The target is the probable 3-mercaptopyruvate sulfurtransferase (tum1) of Schizosaccharomyces pombe.

Target sequence: MFSVGKKISFILPIKGVLQKLKDNAQKTVLLDATWYLPTDTKNGKKEYLESRLPGAQYFDIDEAKDHKNPLPHMLPPADEFASYVGKLGIDRNTNVIIYDRKGFFSSPRVFWTFKVFGHEHVFLFPNAFNAWKTEGLELETGEPRTPKPVVYEGAKLNKDLVASFDDIVKVIESPDAAGVHIVDARAHERFLGNVPESRPGLASGHIPTSINIPFTETTAAGITAPKPEEDLEKVFSSHGLTDKSVPIITSCGSGVTASVLFAALKECGFKDVRVYDESWSGYGKRANEDSSLLATGP

Starting minibinder sequence: DKYVRIRISGVDPELLRKFAEEVQRIAEKYGVKVEIYVDGDTIEITLRGLSEDTAEWLIFELRFLAYELGIKVEVEFRKE

Backbone model:
């Protein structure tokens, strides 16, 4: 009895991480992508400076963004992405393994960012610190290692992985003809429109035609790892997502947790998944000014 | 005995009830006992029967839920 057509996972257990770190044929860089909510007392960069996985570089989601856009966490221009990661010692042939201290919270956003700019050798390492300790491995402390900068060539935005506001409008104007599922990763009460948005000027509700899958439905307890693939399949099928060829656009508040759904969907073999980078931070402003863009309730 | 205590006040009672329901659902995921006390617009939730690791994971998930709902919470972790 043999498995035929076995899927190659971009989500690595510690054994796979250690194998790539030992491989001298291809450079591997660990990225600490730890990011916390503004209301959290913890700071990801501060924690990184105190300790990290050996040799890890810090990827700052709040620094590697479009600084000319007032919306939070928007993708940087391709040349600025290239400059940023090149300073971390990452070129196009580098294996990039991304973790965050929570486990599976902010690292999927960085994974998606690399995929968007055409970086194929990118992987996720969930539950990294616990796995590292369980393996008996030591963390690195003291001053972080300074990488030798390299030139990153060929960064180009892949429109097949990013949805625009215009893409959303096309879906809601002709939902049957579009044949696209819009999936909202936010808490159910925000989706329903039952609570005010924390940011001023945002409507309460959701994108018309969208369905709600709060991102925590796809994670293990404590947001430490994605659920096993079998359980992810059950989560998605219970929401009517069974056809792996149907296009999906994920959305959330600002694009971080929509990327958790992106990674979970891709792990389950969904072929065509895009993130709506603006998410509610951009859409909610438009919907506040134009009620035809707003839905509330189930 | 170890516990996590969450205290919220000054929140719309219907939103507070929905928050408490979500806290119950999260606690069940962790196998944690929940005690809920409600007094007007004030709620106090106590979670018991947890390790330090479980408490830290619970607190993060509960803070995320509160952030999503625009609720300010006071969170306390105690060891007996």
């Amino acid at each position: 009895m043999f498995s035929v057509g076995k899927k190659i996972s971009f989500i690595l257990p510690i054994k796979g991480v250690l194998q790539k770190l030992k491989d001298n044929a291809q450079k591997t860089v660990l990225l600490d992508a730890t990011w916390y909510l503004p209301t959290d007392t913890k700071n990801g960069k501060k924690e990184y400076l105190e300790s990290r996985l050996p040799g890890a570089q810090y990827f700052d989601i709040d620094e590697a963004k479009d600084h000319k856009n007032p919306l939070p966490h928007m993708l940087p221009p391709a040349d600025e992405f290239a400059s940023y990661v090149g300073k971390l010692g990452i070129d196009r042939n580098t294996n990039v393994i991304i973790y965050d201290r929570k486990g599976f919270f902010s690292s999927p956003r960085v994974f998606w960012t690399f995929k968007v700019f055409g970086h194929e050798h990118v992987f996720l390492f969930p539950n990294a610190f616990n796995a590292w300790k369980t393996e008996g491995l030591e963390l690195e402390t003291g001053e972080p290692r300074t990488p030798k900068p390299v030139v990153y060539e060929g960064a180009k935005l892949n429109k097949d992985l990013v949805a625009s506001f215009d893409d959303i409008v096309k879906v809601i104007e002709s939902p049957d003809a579009a044949g696209v599922h819009i999936v909202d990763a936010r808490a159910h009460e925000r989706f329903l429109g039952n609570v005010p948005e924390s940011r001023p000027g945002l409507a309460s509700g959701h994108i018309p035609t969208s369905i709600n899958i709060p991102f925590t439905e796809t994670t293990a307890a404590g947001i430490t790892a994605p659920k096993p693939e079998e359980d992810l399949e059950k989560v998605f099928s219970s929401h009517g997502l069974t056809d792996k060829s149907v296009p999906i656009i994920t959305s959330c508040g600002s694009g971080v947790t929509a990327s958790v759904l992106f990674a979970a969907l891709k792990e389950c073999g969904f072929k065509d998944v895009r993130v709506y980078d603006e998410s509610w931070s951009g859409y909610g402003k438009r919907a506040n000014e134009d009620s035809s863009l707003l839905a509330t309730g189930p | 005995d170890k516990y996590v205590r969450i205290r919220i006040s000054g929140v719309d009672p219907e939103l507070l009830r929905k928050f408490a329901e979500e806290v119950q659902r999260i606690a069940e995921k962790y196998g944690v006992k929940v005690e809920i006390y409600v007094d007007g617009d004030t709620i106090e939730i106590t979670l018991r029967g947890l390790s330090e690791d479980t408490a830290e994971w619970l607190i993060f998930e509960l803070r995320f839920l509160a952030y999503e709902l625009g609720i300010k919470v006071e969170v306390e972790f105690r060891k007996e």

All structures and binding outcomes here are computed, and none has been tested by experiment.

As long as K18R, E22M and F60L are included, the binder is predicted to underperform the starting design, which remains the reference. The edits alter two charged residues in helix 1 and remove an aromatic ring from helix 2. Neither binder can be placed reliably on the target, so contacts offer no explanation.

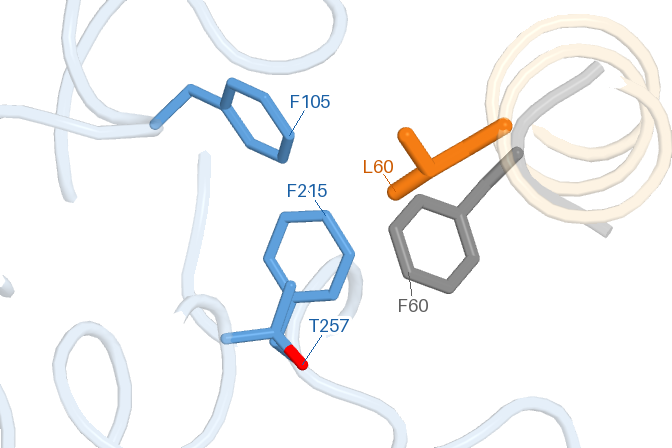
F60L near target Phe105, Phe215 and Thr257, with the old binder laid onto the new pose, the old side chain gray, the new one orange and target residues blue. Only one of the repeated predictions is pictured each time, with dashes for its possible hydrogen bonds; the text follows the consensus of the predictions, so the two can differ.

The likely effect of K18Y, E22L and F60L is that binding gets weaker. Both helix 1 positions now lose their charge, and the way the binder docks is still too uncertain to interpret. The edits are dropped.

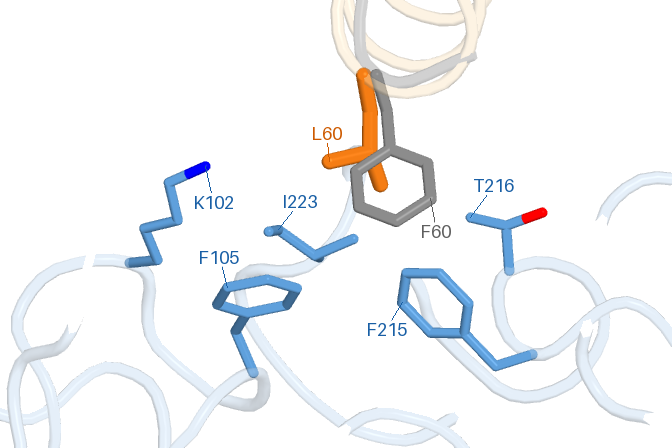
F60L among target Lys102, Phe105, Phe215 and Ile223, with the old binder superimposed on the new pose.

If F60L and F64W go ahead, the reference is expected to remain the better binder. A smaller side chain at binder position 60 and a larger one a helical turn away again yield no well-defined complex.

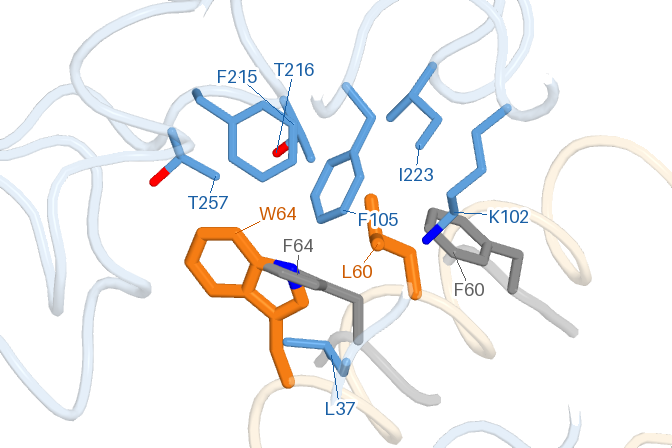
F64W and F60L with target Leu37, Lys102, Phe105 and Phe215.

With F60L and F64Y included, the binder is predicted to outbind the reference. A definite pose emerges, with binder Leu60 against target Lys102 and Ile223, and binder Tyr64 against target Phe105, Phe215 and Thr216. Only position 64 differs from the previous design, so tyrosine appears to suit this aromatic patch better than tryptophan in this particular sequence. The design becomes the reference.

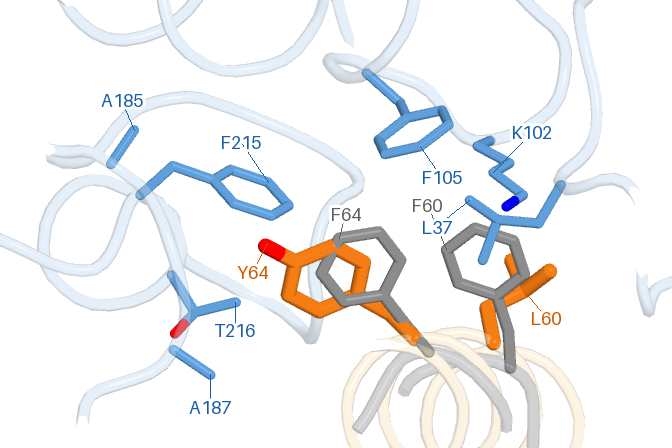
F64Y and F60L with target Lys102, Phe105, Phe215 and Thr216.

The likely effect of Y30F, L60Q, Y64L and E68Y is that binding gets far weaker, and the pose becomes uncertain. The binder gives up the Tyr30 hydroxyl that bonds to the backbone of target Gly222, the ring at 64, and the Glu68 charge that pairs with target Arg190. Position 60 also turns polar. Any of these could be costly, and none is kept.

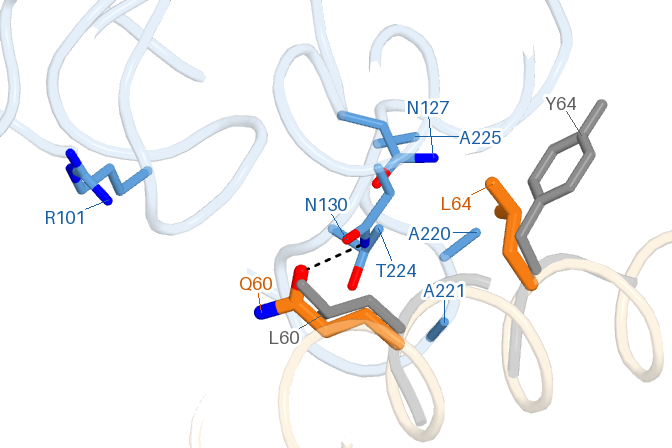
Y64L and L60Q near target Arg101, Asn127, Asn130 and Thr224, with the old binder superimposed on the new pose.

If E14K, K18F and Y64F go ahead, the reference is predicted to be the better binder by far. In the reference, binder Glu14 has no lasting contact, but Lys18 forms a salt bridge with target Glu189, which phenylalanine cannot do. That may be why the new design has no reliable pose, although the charge reversal at 14 and the missing hydroxyl at 64 could contribute.

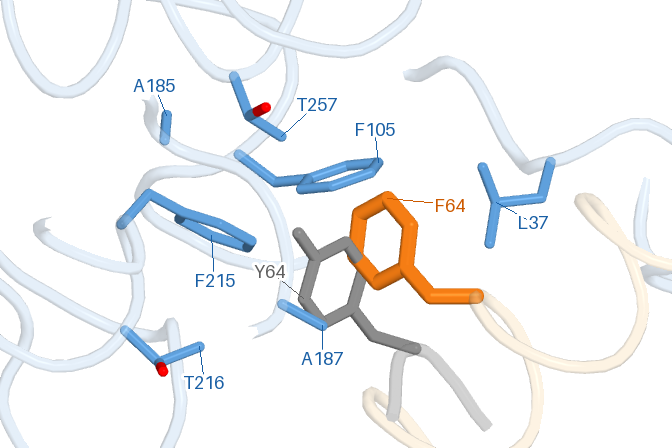
Y64F with target Leu37, Phe105, Phe215 and Thr216.

As long as Q24I, T54L, L60F, E61Y and Y64W are included, the binder is expected to outbind the reference by a wide margin. Binder Trp64 keeps target Phe215 and Thr216 and reaches Leu37, Arg186 and Ala187, leaving Phe105 to the binder's restored Phe60, which also meets target Lys102 and Phe215. Binder Tyr61 rests on target Thr216, which glutamate only grazes, and binder Trp57 settles against target Gly222. The binder's Leu54 merely brushes the target, and Ile24 has no stable contact.

Together, the helix 2 rings plausibly cover this largely nonpolar surface more fully. Tryptophan at 64 fares poorly in the earlier Leu60 design, so the credit belongs to the combination. All five edits enter the reference.

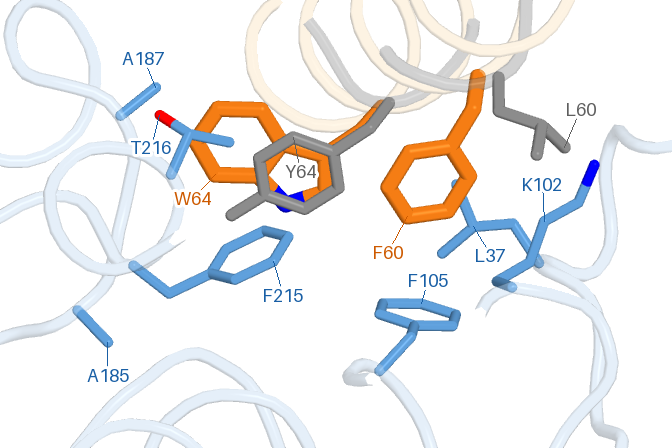
Y64W and L60F with target Leu37, Lys102, Phe105, Ala187 and Phe215.

The likely effect of V11I, L15M, V32I, L54T and V75I is that binding gets slightly stronger. Binder Met15 touches target Glu189 as well as Val195, while the other four new residues make no persistent contact. Elsewhere, binder Trp57 gains target Thr224 and binder Phe60 gains target Tyr36, but contacts with target Arg186 and Pro38 lapse. The small gain has no clear single source, and all five edits are carried forward.

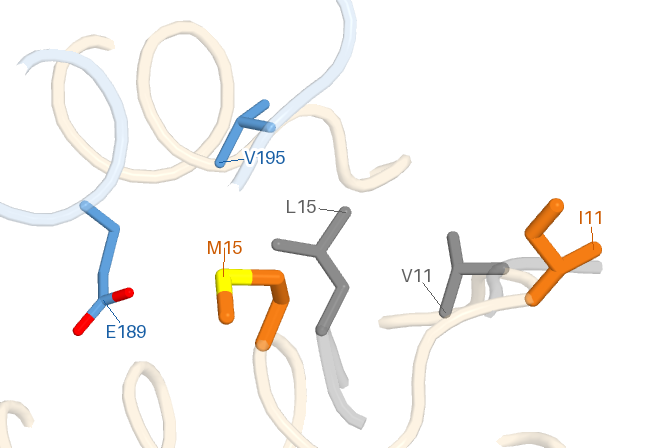
L15M and V11I with target Glu189 and Val195.

If I11V, M15L and F60Y go ahead, the reference is expected to stay the better binder. Binder Leu15 keeps the partners of methionine. Binder Tyr60 adds a hydrogen bond to the backbone of target Trp35 but leaves target Lys102, which now pairs with binder Glu56. Burying a hydroxyl may cost more than the new bond repays, though an indirect effect of binder Val11 is also possible.

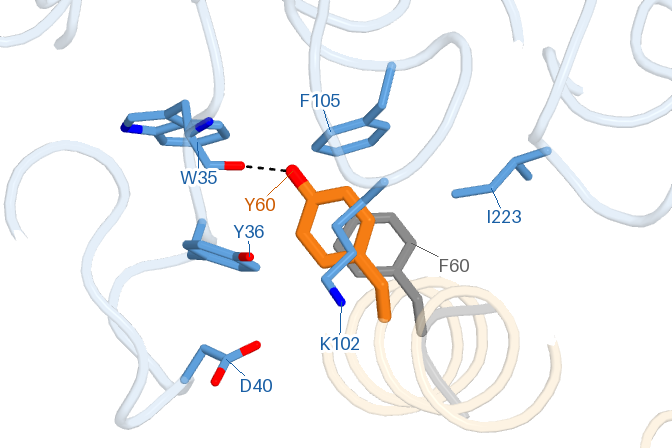
F60Y with target Trp35, Tyr36, Lys102, Phe105 and Ile223.

With D12N and D53Y included, the binder is predicted to track the reference closely. Binder Asp53 only grazes target Asn130, whereas tyrosine lies against it and hydrogen-bonds to target Asn127. Binder position 12 skims target Asn194 either way, and binder Met15 loses target Val195. The added contacts bring no evident benefit, and the reference stands.

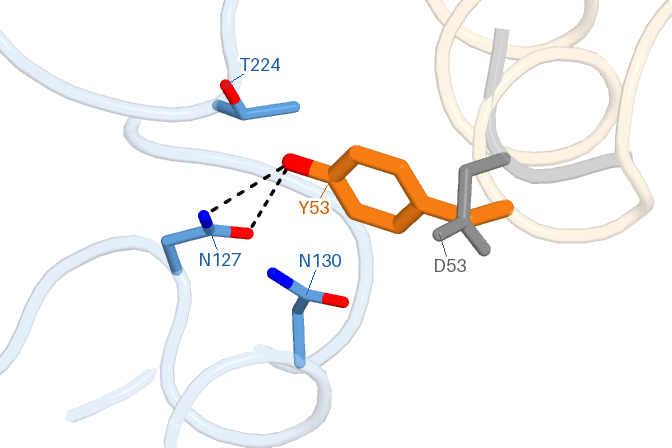
D53Y with target Asn127, Asn130 and Thr224.

The likely effect of D12N and M15L is that binding gets neither stronger nor weaker. Leucine and methionine, similar in size and both nonpolar, meet the same target residues, Glu189 and Val195, while binder position 12 stays marginal. Neither edit is kept.

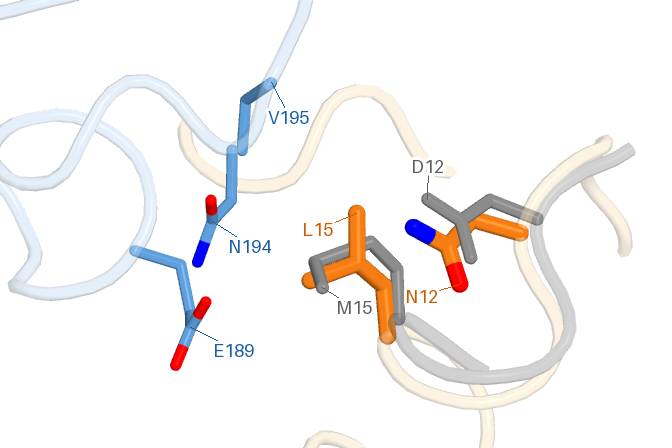
M15L and D12N with target Glu189, Asn194 and Val195.

If R63H and E68F go ahead, the reference is predicted to remain much the better binder. In the reference, binder Arg63 lies against target Asp40, and binder Glu68 both pairs with target Arg190 and hydrogen-bonds to the backbone of target Ala187. Phenylalanine can form neither bond, and histidine is shorter than arginine and mostly neutral. The pose becomes unreliable, suggesting that one or both sites help to orient helix 2.

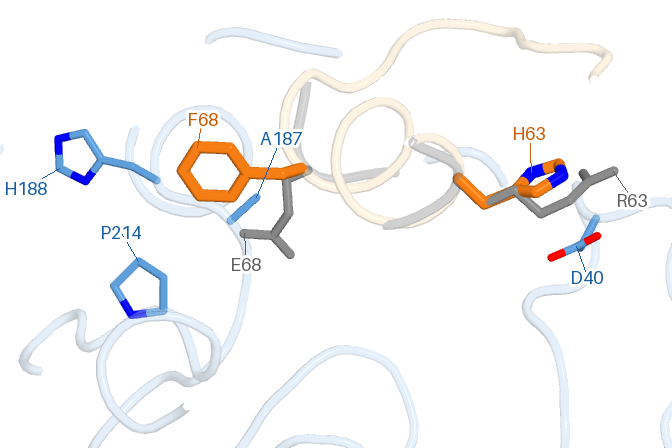
E68F and R63H near target Asp40, Ala187, His188 and Pro214, with the old binder superimposed on the new pose.

As long as L69M is the only edit, the binder is expected to track the reference closely. Binder Leu69 rests on target Glu189, while methionine only brushes that residue and target Val195. This peripheral position seems to tolerate a looser fit, and leucine stays.

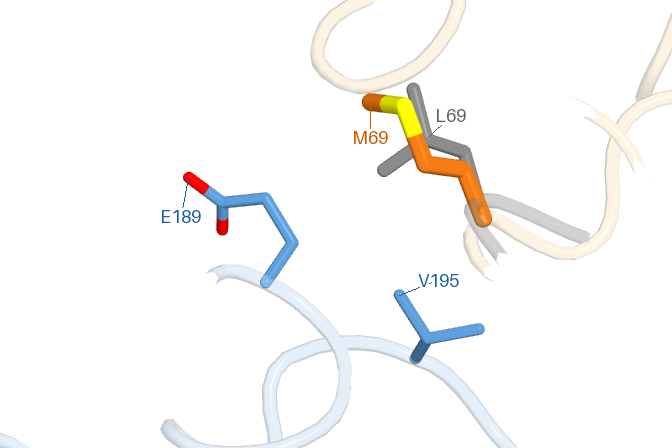
L69M with target Glu189 and Val195.

The likely effect of I11M and D53Y is that binding gets slightly stronger. Binder Tyr53 again hydrogen-bonds to target Asn127 and covers Asn130, and now also reaches target Thr224. A ring with a polar tip plausibly suits these amide and hydroxyl side chains. Yet D53Y is neutral alongside D12N, and binder Met11 has no lasting target contact, so the source of the gain is uncertain. Both edits join the reference.

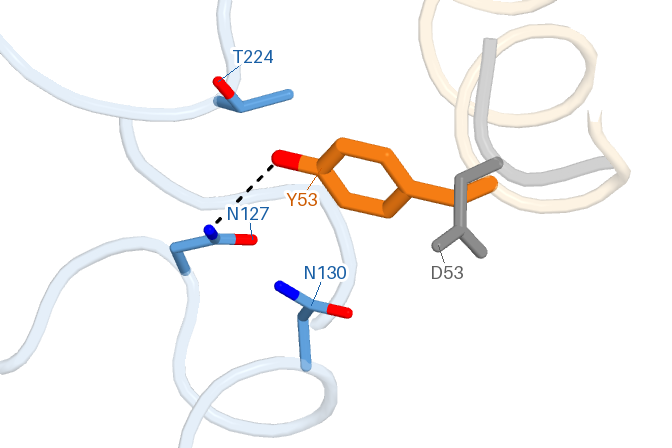
D53Y beside target Asn127, Asn130 and Thr224.

If M15L and D39E go ahead, the reference is expected to be matched as a binder. Binder Leu15 preserves the contacts with target Glu189 and Val195, and binder position 39, on strand 2, lies outside the interface. The salt bridge from binder Arg63 to target Asp40 disappears without apparent cost. The reference is unchanged.

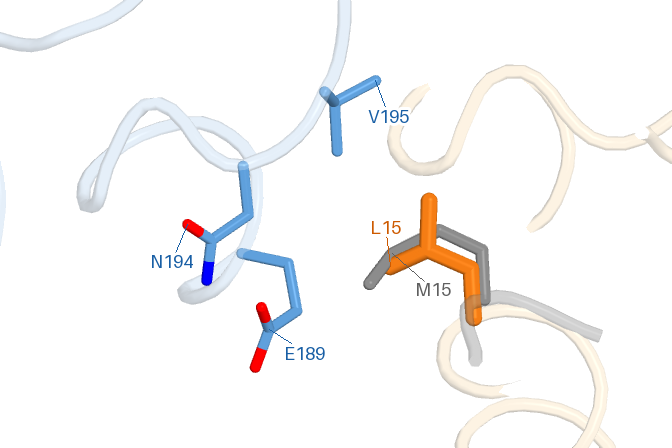
M15L with target Glu189, Asn194 and Val195.

With K18E and E68D included, the binder is predicted to underperform the reference severely. Binder Glu18 puts a negative charge beside target Glu189, where lysine offers a salt bridge, and binder Met15 shifts from target Glu189 and Val195 to Pro196. Binder Asp68 retains the bonds to target Ala187 and Arg190. Charge repulsion is therefore the likelier cause, although the shorter acid could also strain the fit. Both edits are dropped.

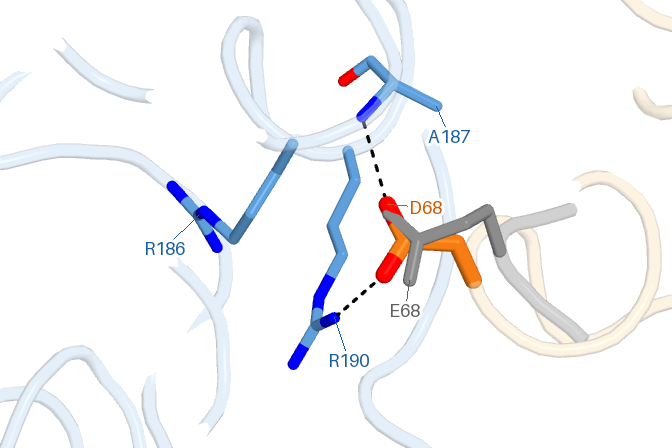
E68D with target Arg186, Ala187 and Arg190.

The likely effect of G40N and D41G is that binding stays about the same. These binder loop positions have no stable contact with the target before or after, which fits the outcome, and the reference keeps its loop.

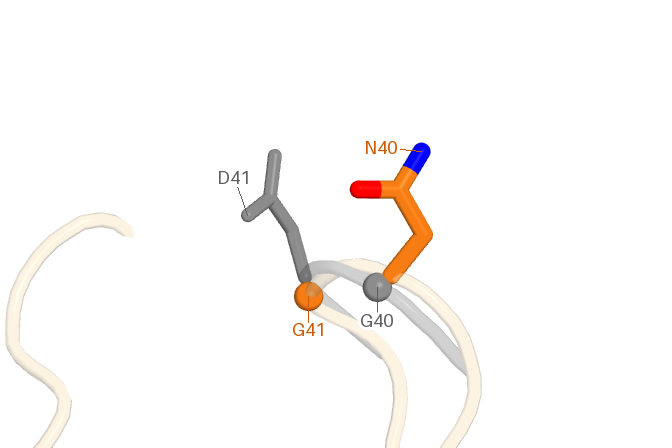
G40N and D41G, with no target residue near enough to be drawn.

If K29E and D39E go ahead, the reference is predicted to be matched. Neither binder position engages the target, which probably explains why a lysine can be reversed in charge here. Binder Tyr53 packs less closely against target Asn127, while binder Tyr61 gains target Gly222. The edits are not retained.

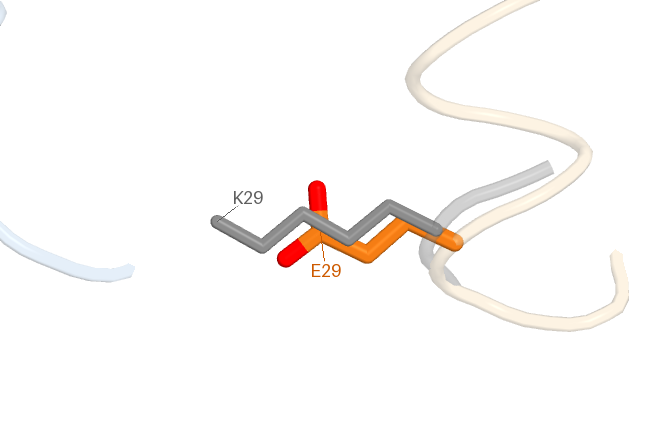
K29E, with no target residue near enough to be drawn.

As long as M15L, K33E and T46V are included, the binder is expected to track the reference closely. The two strand edits lie outside the interface, and binder Leu15 once more meets target Glu189 and Val195. Binder Arg63 again parts from target Asp40 with no evident penalty, and the reference holds.

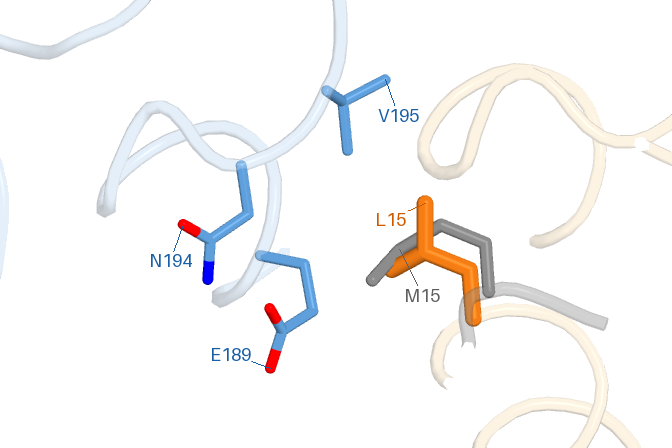
M15L beside target Glu189, Asn194 and Val195.

The best design overall is the reference established by I11M and D53Y, and it is predicted to bind far better than the start. Its net edits are V11M, L15M, Q24I, V32I, D53Y, E61Y, F64W and V75I.

Final sequence: DKYVRIRISGMDPEMLRKFAEEVIRIAEKYGIKVEIYVDGDTIEITLRGLSEYTAEWLIFYLRWLAYELGIKVEIEFRKE

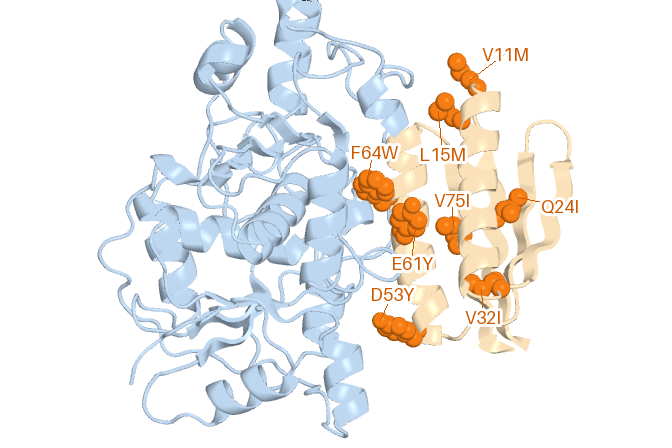
The whole final complex, with the target pale blue, the binder pale orange and side chains that differ from the start as orange spheres.

The predictions favor a binder that presents an aromatic face along helix 2. At its center, Phe60 meets target Tyr36, Lys102, Phe105 and Ile223, Tyr61 meets target Thr216, and Trp64 spans target Leu37, Phe105, Ala187, Phe215 and Thr216. These three rings are supported as a set. Binder Trp57 extends the face over target Ala221, Gly222 and Thr224, and binder Tyr67 over target Leu37 and Thr39, though neither is varied. Binder Tyr53, at target Asn127 and Asn130, adds a little at most.

Around that face, the models favor complementary charges: a lysine at binder position 18 for target Glu189, and a glutamate at 68 for target Arg190 and the Ala187 backbone. The bridge from binder Arg63 to target Asp40 appears dispensable, and either leucine or methionine serves at binder positions 15 and 69. Judging from edits made in combination, predicted binding is best preserved by avoiding an acid at 18, an aromatic ring in place of the charge at 18 or 68, and a polar group at 60, even one that gains a hydrogen bond.